# Reading a minibinder's interface with a folate-pathway kinase

The starting design was a 69-residue minibinder with two helices laid against 2-amino-4-hydroxy-6-hydroxymethyldihydropteridine pyrophosphokinase, a folate biosynthesis enzyme from Gammaproteobacteria.

Target sequence: MSDRPTTVYVGLGSNRLNPVRQMSHALTALGQLPRTRLRAVSAYYVSAPVGCRAQAPFVNAVAALETALRPMTLLRALQRIERQQGRRRGRKRWGPRPLDLDLLLYAGQRIRTVRLQVPHPRLLQRAFVLRPLCEIAPGIGVPPHRARLRARLRRMGSQPVRRLDFPE

Starting design: SQEERDDIMGYLKIILAYLKAFKDDLTDEPVRWLEVMIENGLREGGITKRAYRILMRKLKKLVKQFRAQ

Predicted structure:
């Protein structure tokens, strides 16, 4: 049994309802998880929709948590938050979820089960994850390789991702 | 209301970031993505009808300003 908190990183994304409000609600919910403290949050970033036509832009961020929750317990908690923000009371809504939460890193652990993969398998391929992660954890090493987030971002280069700043 | 103003400001952050990304060649496609975002907000109950009208008006004005550069 361990009461020692561990640093974990969670990716947040939304392009439905009111995306900025969905992100804010998700951050509040993350900070209210048991045995968990919200340590840092990146700026919000916007990226172009992938594919075609009638899609809204995505808003993304990364949060650092200090948590005593074990990886599968944390994953289930994240999934519960996604479901709660996807479920609107009153009218029946069965459309796409307004919020995605991804467990990106759980300290330096490497987890490979049917239900959970950490580091997140597409972490190093997504500028909309890497830019906010690098903002709040610039020296972090992603297993099994060394900490090279800035070099990875330069090699990706052309994915359009922009930081949200005020005032503009 | 304050909540409504906060919602408008959040949408404007996204709009400005996108327009800056395409400032040198602002075609209709990025503008359409932003319109879809505002339309979805209204349709899905994420913003009020008043916020929708304000945001669409501001989007048109900003697009004109960016294209005039």

The first helix ran from the target's Asn18 and Arg21 across Val20, Val46 and Val59 to Arg162. The second covered the target's loop from Ala48 to Pro57 and reached Arg16 and Leu17. All structures and binding outcomes here are model predictions, and experiments might show something different.

## Along the first helix

The first variant, A21L, replaced an alanine that rested against the target's Arg162. It ranked far better and became the working design. Leucine kept that contact and reached the target's Ser47, Pro160 and Val161, probably filling space that a methyl group had left empty.

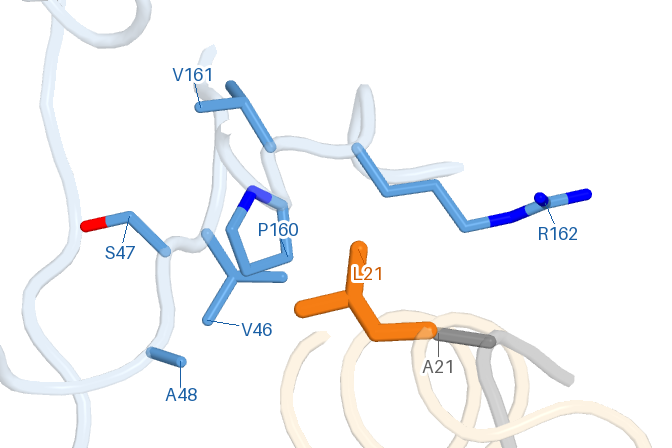
A21L beside the target's Ser47, Pro160, Val161 and Arg162, with the old side chain gray, the new one orange and target residues blue. These views use one predicted model apiece and draw its polar contacts as dashes; the description keeps to bonds found in a majority of the models.

In A17P+R43K, the binder's Ala17 had touched the target's Arg162 and Leu164, while Arg43 lay near the like-charged target Arg16. The pair ranked worse. Proline added contact with the target's Val46, and lysine had no stable partner. Proline may have strained the helix, though neither replacement was tested alone.

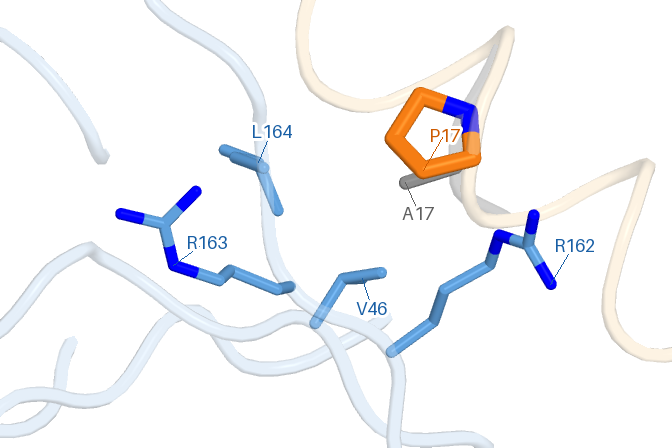
A17P with the target's Val46, Arg162, Arg163 and Leu164.

D7E lengthened an aspartate that hydrogen-bonded to the target's Asn18 and formed a salt bridge with its Arg21. This variant ranked worse. Glutamate kept the salt bridge but lost the hydrogen bond, suggesting that the shorter side chain was better placed to serve both partners.

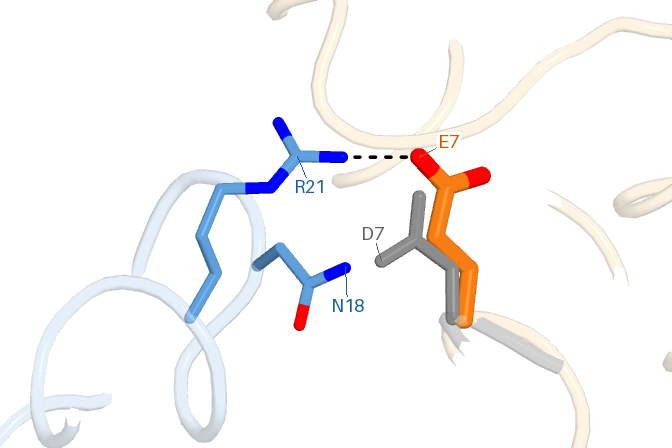
D7E with the target's Asn18 and Arg21.

K13H+I14W+W33L changed three packing residues: Lys13 lay on the target's Leu164 and Phe166, Ile14 on its Val20 and Val59, and Trp33 on its Pro49, Ala54 and Gln55. The result ranked far worse. Histidine met the target's Phe166 and Pro167, leucine lost Gln55, and the new tryptophan spread from Asn15 to Pro57. That bulk may have disturbed the fit, but the combination left the cause open.

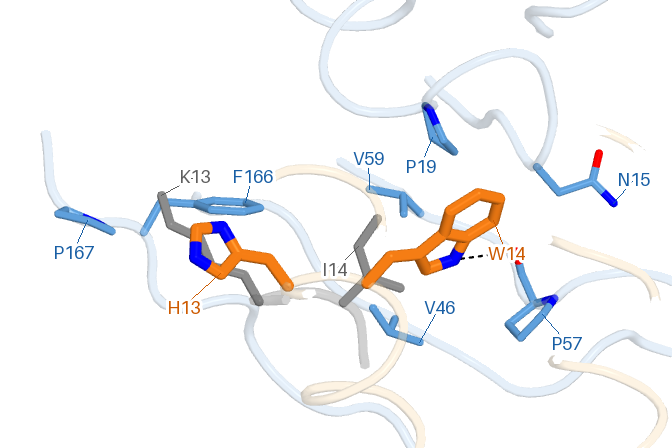
I14W and K13H among the target's Asn15, Pro19, Val46, Pro57, Val59, Phe166 and Pro167.

## The target's C-terminal tail and valine patch

M9V+L16H replaced a methionine touching the target's Phe166 and a leucine touching its Pro167. The ranking hardly moved, and the variant was not kept. Valine made no lasting contact and histidine only grazed the target's Glu168, so the original contacts probably contributed little.

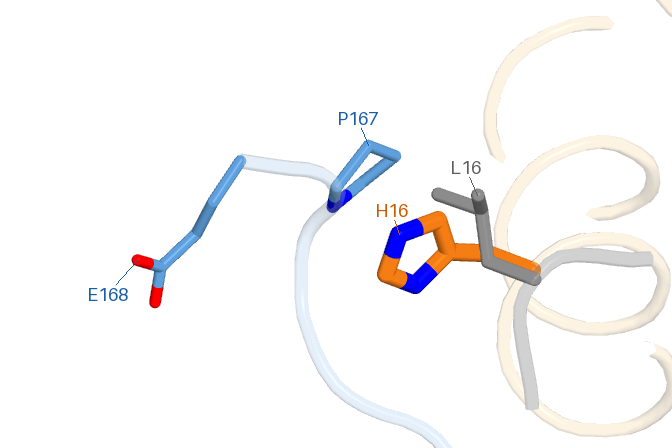
L16H near the target's Pro167 and Glu168.

K13M+I14R returned to the lysine on the target's Leu164 and Phe166 and the isoleucine on its Val20 and Val59. It ranked far worse, and the binder could no longer be placed with confidence. Burying arginine's charge against valines is a plausible cause, although methionine's part was not separated.

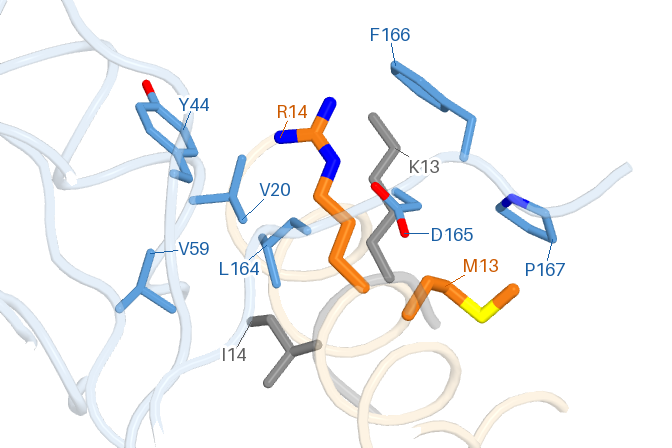
I14R and K13M, laid onto the earlier design's pose, near the target's Val20, Val59, Leu164 and Phe166.

## Around the target's Arg16 and Arg162

The binder's Glu44 formed a salt bridge with the target's Arg16, packed against Leu17 and hydrogen-bonded to that leucine's backbone. E44V ranked far worse, with no reliable binding position. Valine's short, nonpolar side chain can make neither polar interaction, which likely removed an anchor.

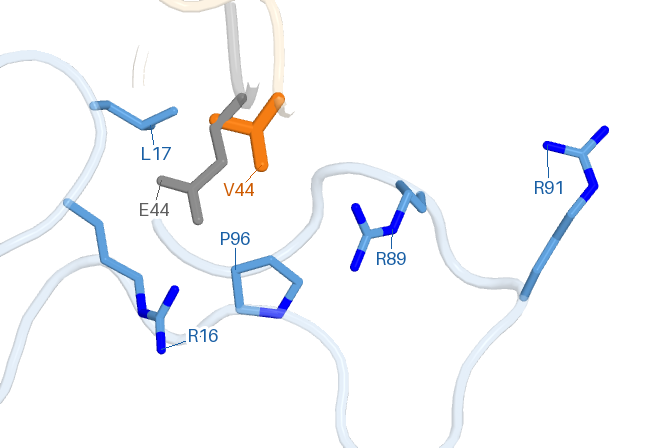
E44V with the target's Arg16, Leu17, Arg89, Arg91 and Pro96.

K20R altered a lysine that leaned on the target's Arg162 despite their shared positive charge. It ranked about the same and was set aside. Arginine reproduced both the packing and, presumably, the repulsion.

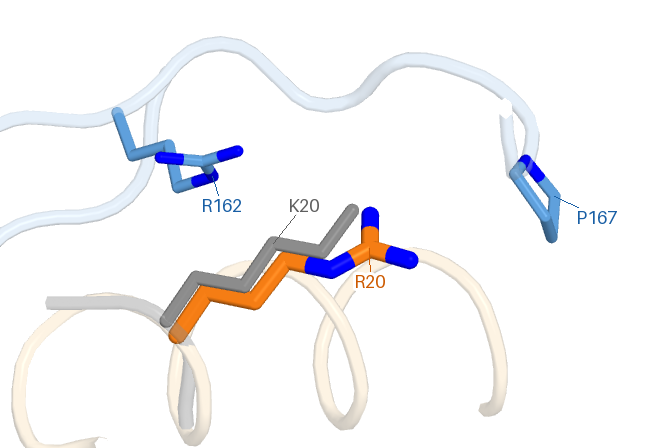
K20R with the target's Arg162 and Pro167.

A17W+E44Q combined replacements of the alanine against the target's Arg162 and Leu164 and the glutamate holding its Arg16 and Leu17. This pair ranked far worse, and its placement was uncertain. Tryptophan may have been too large, glutamine lacked the charge for a salt bridge, and either could have been responsible.

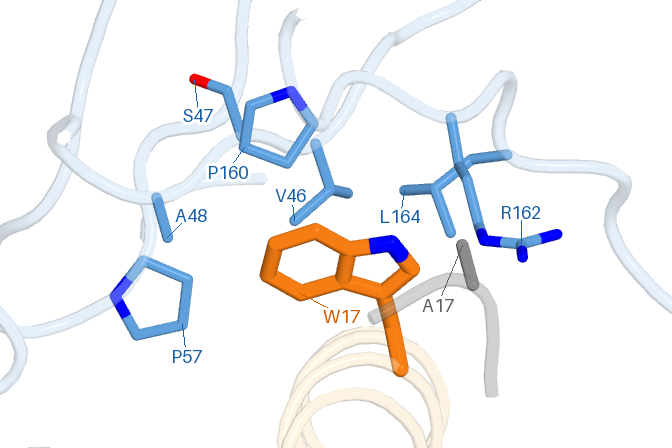
A17W among the target's Val46, Pro57, Pro160, Arg162 and Leu164.

A17G+K20R+E44R changed the same alanine and glutamate, along with the lysine on the target's Arg162. It ranked worse. Glycine scarcely reached the target, and Arg20 behaved like the lysine. The binder's Arg44 still touched the target's Leu17 but lost both polar interactions and approached the positive Arg88. Thinner packing and reversed charge were both plausible costs. This variant still docked without the salt bridge, so that loss alone may not explain the severity of E44V.

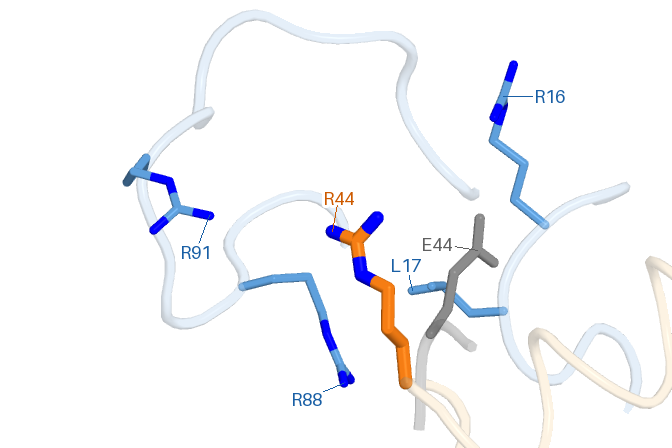
E44R with the target's Arg16, Leu17, Arg88 and Arg91.

## The middle of the binding face

G10F added a ring where glycine had only brushed the target's Val20. The ranking was essentially unchanged, and the working design stayed. Phenylalanine packed against the target's Val20, Arg21 and Phe166, but the binder's Glu3 lost its salt bridge to Arg21 and Ile14 lost Val20. Gains and losses may have cancelled.

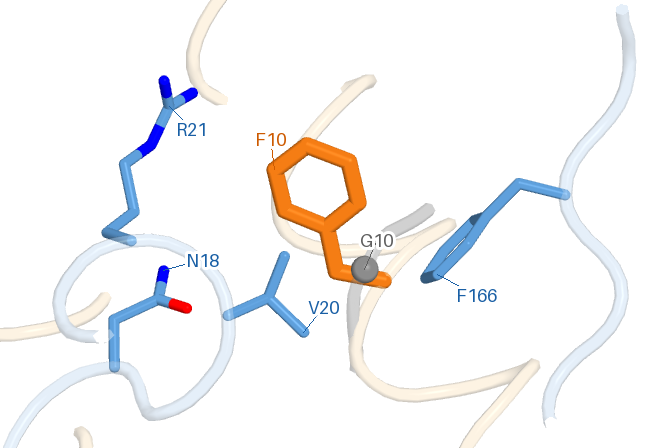
G10F with the target's Asn18, Val20, Arg21 and Phe166.

The binder's Tyr18 lay across the target's Val46, Ser47, Ala48, Pro49 and Pro57. Replacing it, in Y18R, gave a variant that ranked far worse. Arginine retained much of the packing and hydrogen-bonded to the backbone of the target's Ser47, but a flexible, charged chain probably suited this largely nonpolar surface less than a flat ring.

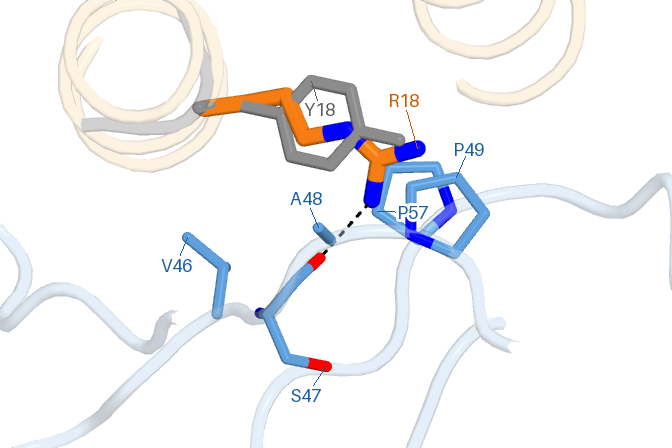
Y18R with the target's Val46, Ser47, Ala48, Pro49 and Pro57.

K13A+V36I+G46S involved the lysine on the target's Leu164 and Phe166, a valine grazing its Ala56, and a loop glycine whose backbone hydrogen-bonded to its Asn18. The combination ranked better and became the working design. Alanine kept both of lysine's partners, isoleucine lightly touched the target's Ala54 and Ala56, and serine packed against its Leu17 and Asn18 in place of the hydrogen bond. These small shifts did not reveal which replacement helped.

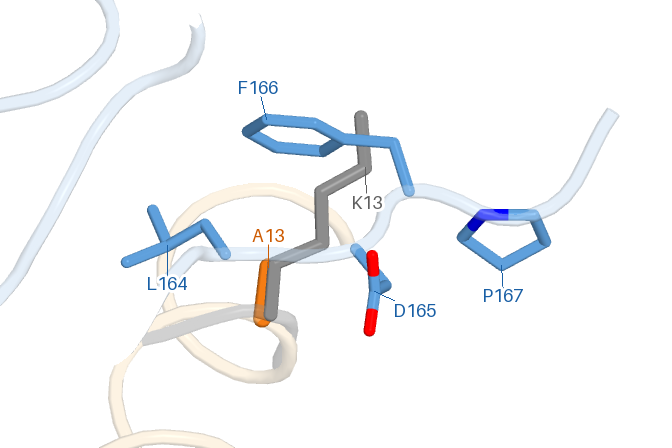
K13A with the target's Leu164, Asp165, Phe166 and Pro167.

I14Q replaced the isoleucine now nestled against the target's Pro19, Val20 and Val59. On its own, it ranked far worse. Glutamine touched the same residues, so the likely problem was chemical: a polar amide had given up water for a nonpolar patch.

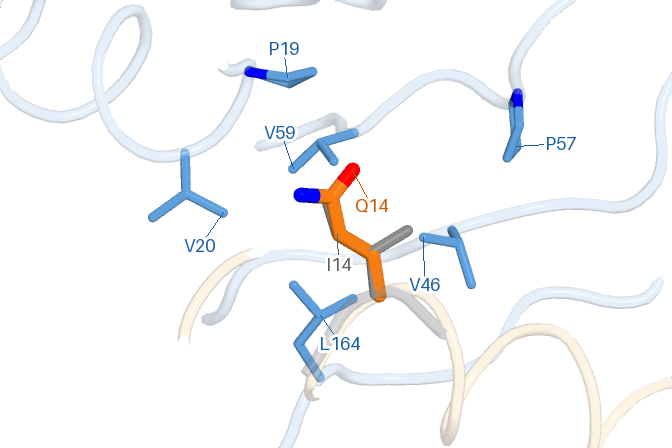
I14Q among the target's Pro19, Val20, Val46, Pro57, Val59 and Leu164.

A17K put a long, positive side chain where alanine met the target's Arg162 and Leu164. This variant ranked far worse. Lysine kept those contacts and even gained a salt bridge to the target's Asp165, but neighboring binder residues Ala13 and Leu21 lost some packing. Together with the earlier variants, this suggested a tight site suited to a small, helix-friendly residue.

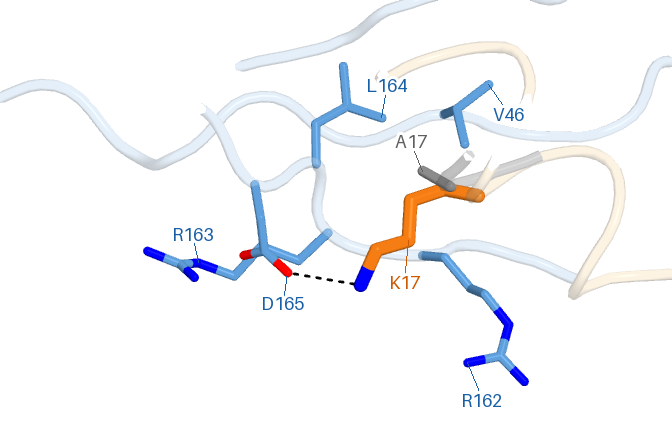
A17K with the target's Val46, Arg162, Leu164 and Asp165.

## The edges of the interface

In G10D+W33Q, Gly10 had been skimming the target's Val20 and Phe166, and Trp33 had rested on its Pro49 and Ala54. The variant ranked better and was carried forward. Aspartate hydrogen-bonded to the target's Asn18 and packed against Val20. Glutamine touched the target's Pro49 and Pro57 and hydrogen-bonded to the backbone of Arg53, which also gained a salt bridge from the binder's Glu29. The new polar pairings may explain the gain, though neither replacement could take sole credit.

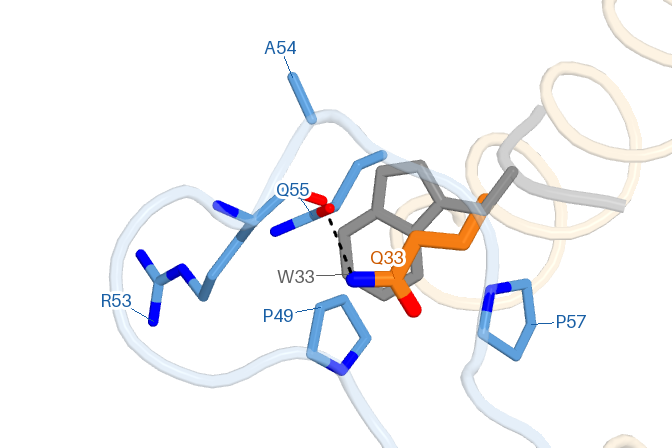
W33Q with the target's Pro49, Arg53, Ala54, Gln55 and Pro57.

F22R replaced a phenylalanine that touched the target's Pro160. It ranked level with the working design and was not adopted. Arginine made only glancing contact with the target's Ala48, suggesting that this position was peripheral.

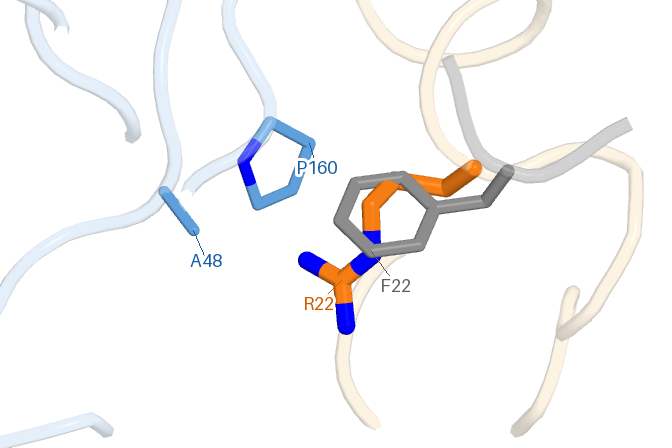
F22R with the target's Ala48 and Pro160.

## What this target wants from a binder

The best design carried G10D+K13A+A21L+W33Q+V36I+G46S. It ranked far better than the start, with a confidently predicted interface.

Final design: SQEERDDIMDYLAIILAYLKLFKDDLTDEPVRQLEIMIENGLREGSITKRAYRILMRKLKKLVKQFRAQ

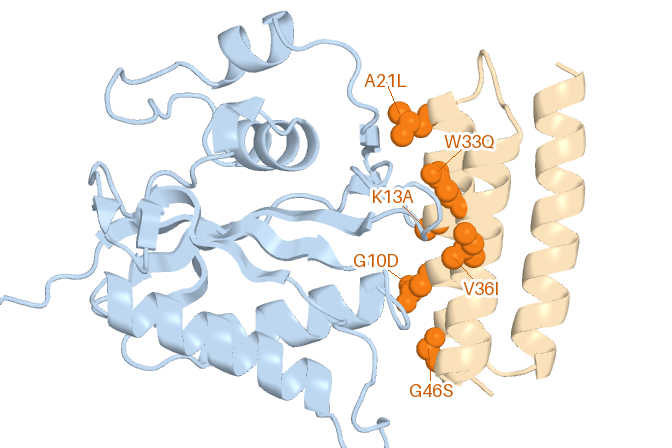
The final complex, with the target pale blue, the binder pale orange and side chains that differ from the start as orange spheres.

The predictions favored a nonpolar center on the binder's first helix: Ile14 against the target's Pro19, Val20 and Val59, a small Ala17 against its Leu164, aromatic Tyr18 over its Val46 and Pro57, and Leu21 reaching from its Pro160 to Arg162.

Around that center, they favored acidic and polar residues: Glu44 for the target's Arg16 and Leu17 backbone, and the short Asp7 for its Asn18 and Arg21. Asp10 with Gln33 was favored as a pair, and Ala13, Ile36 and Ser46 as a group. Binder positions 9, 16, 20 and 22 tolerated the replacements tried.

The predictions argued against polar or charged residues at binder position 14, arginine at 18, long side chains or helix breakers at 17, and giving up the acid at 44. Extra contacts, even a new salt bridge, did not make up for a poorly matched center.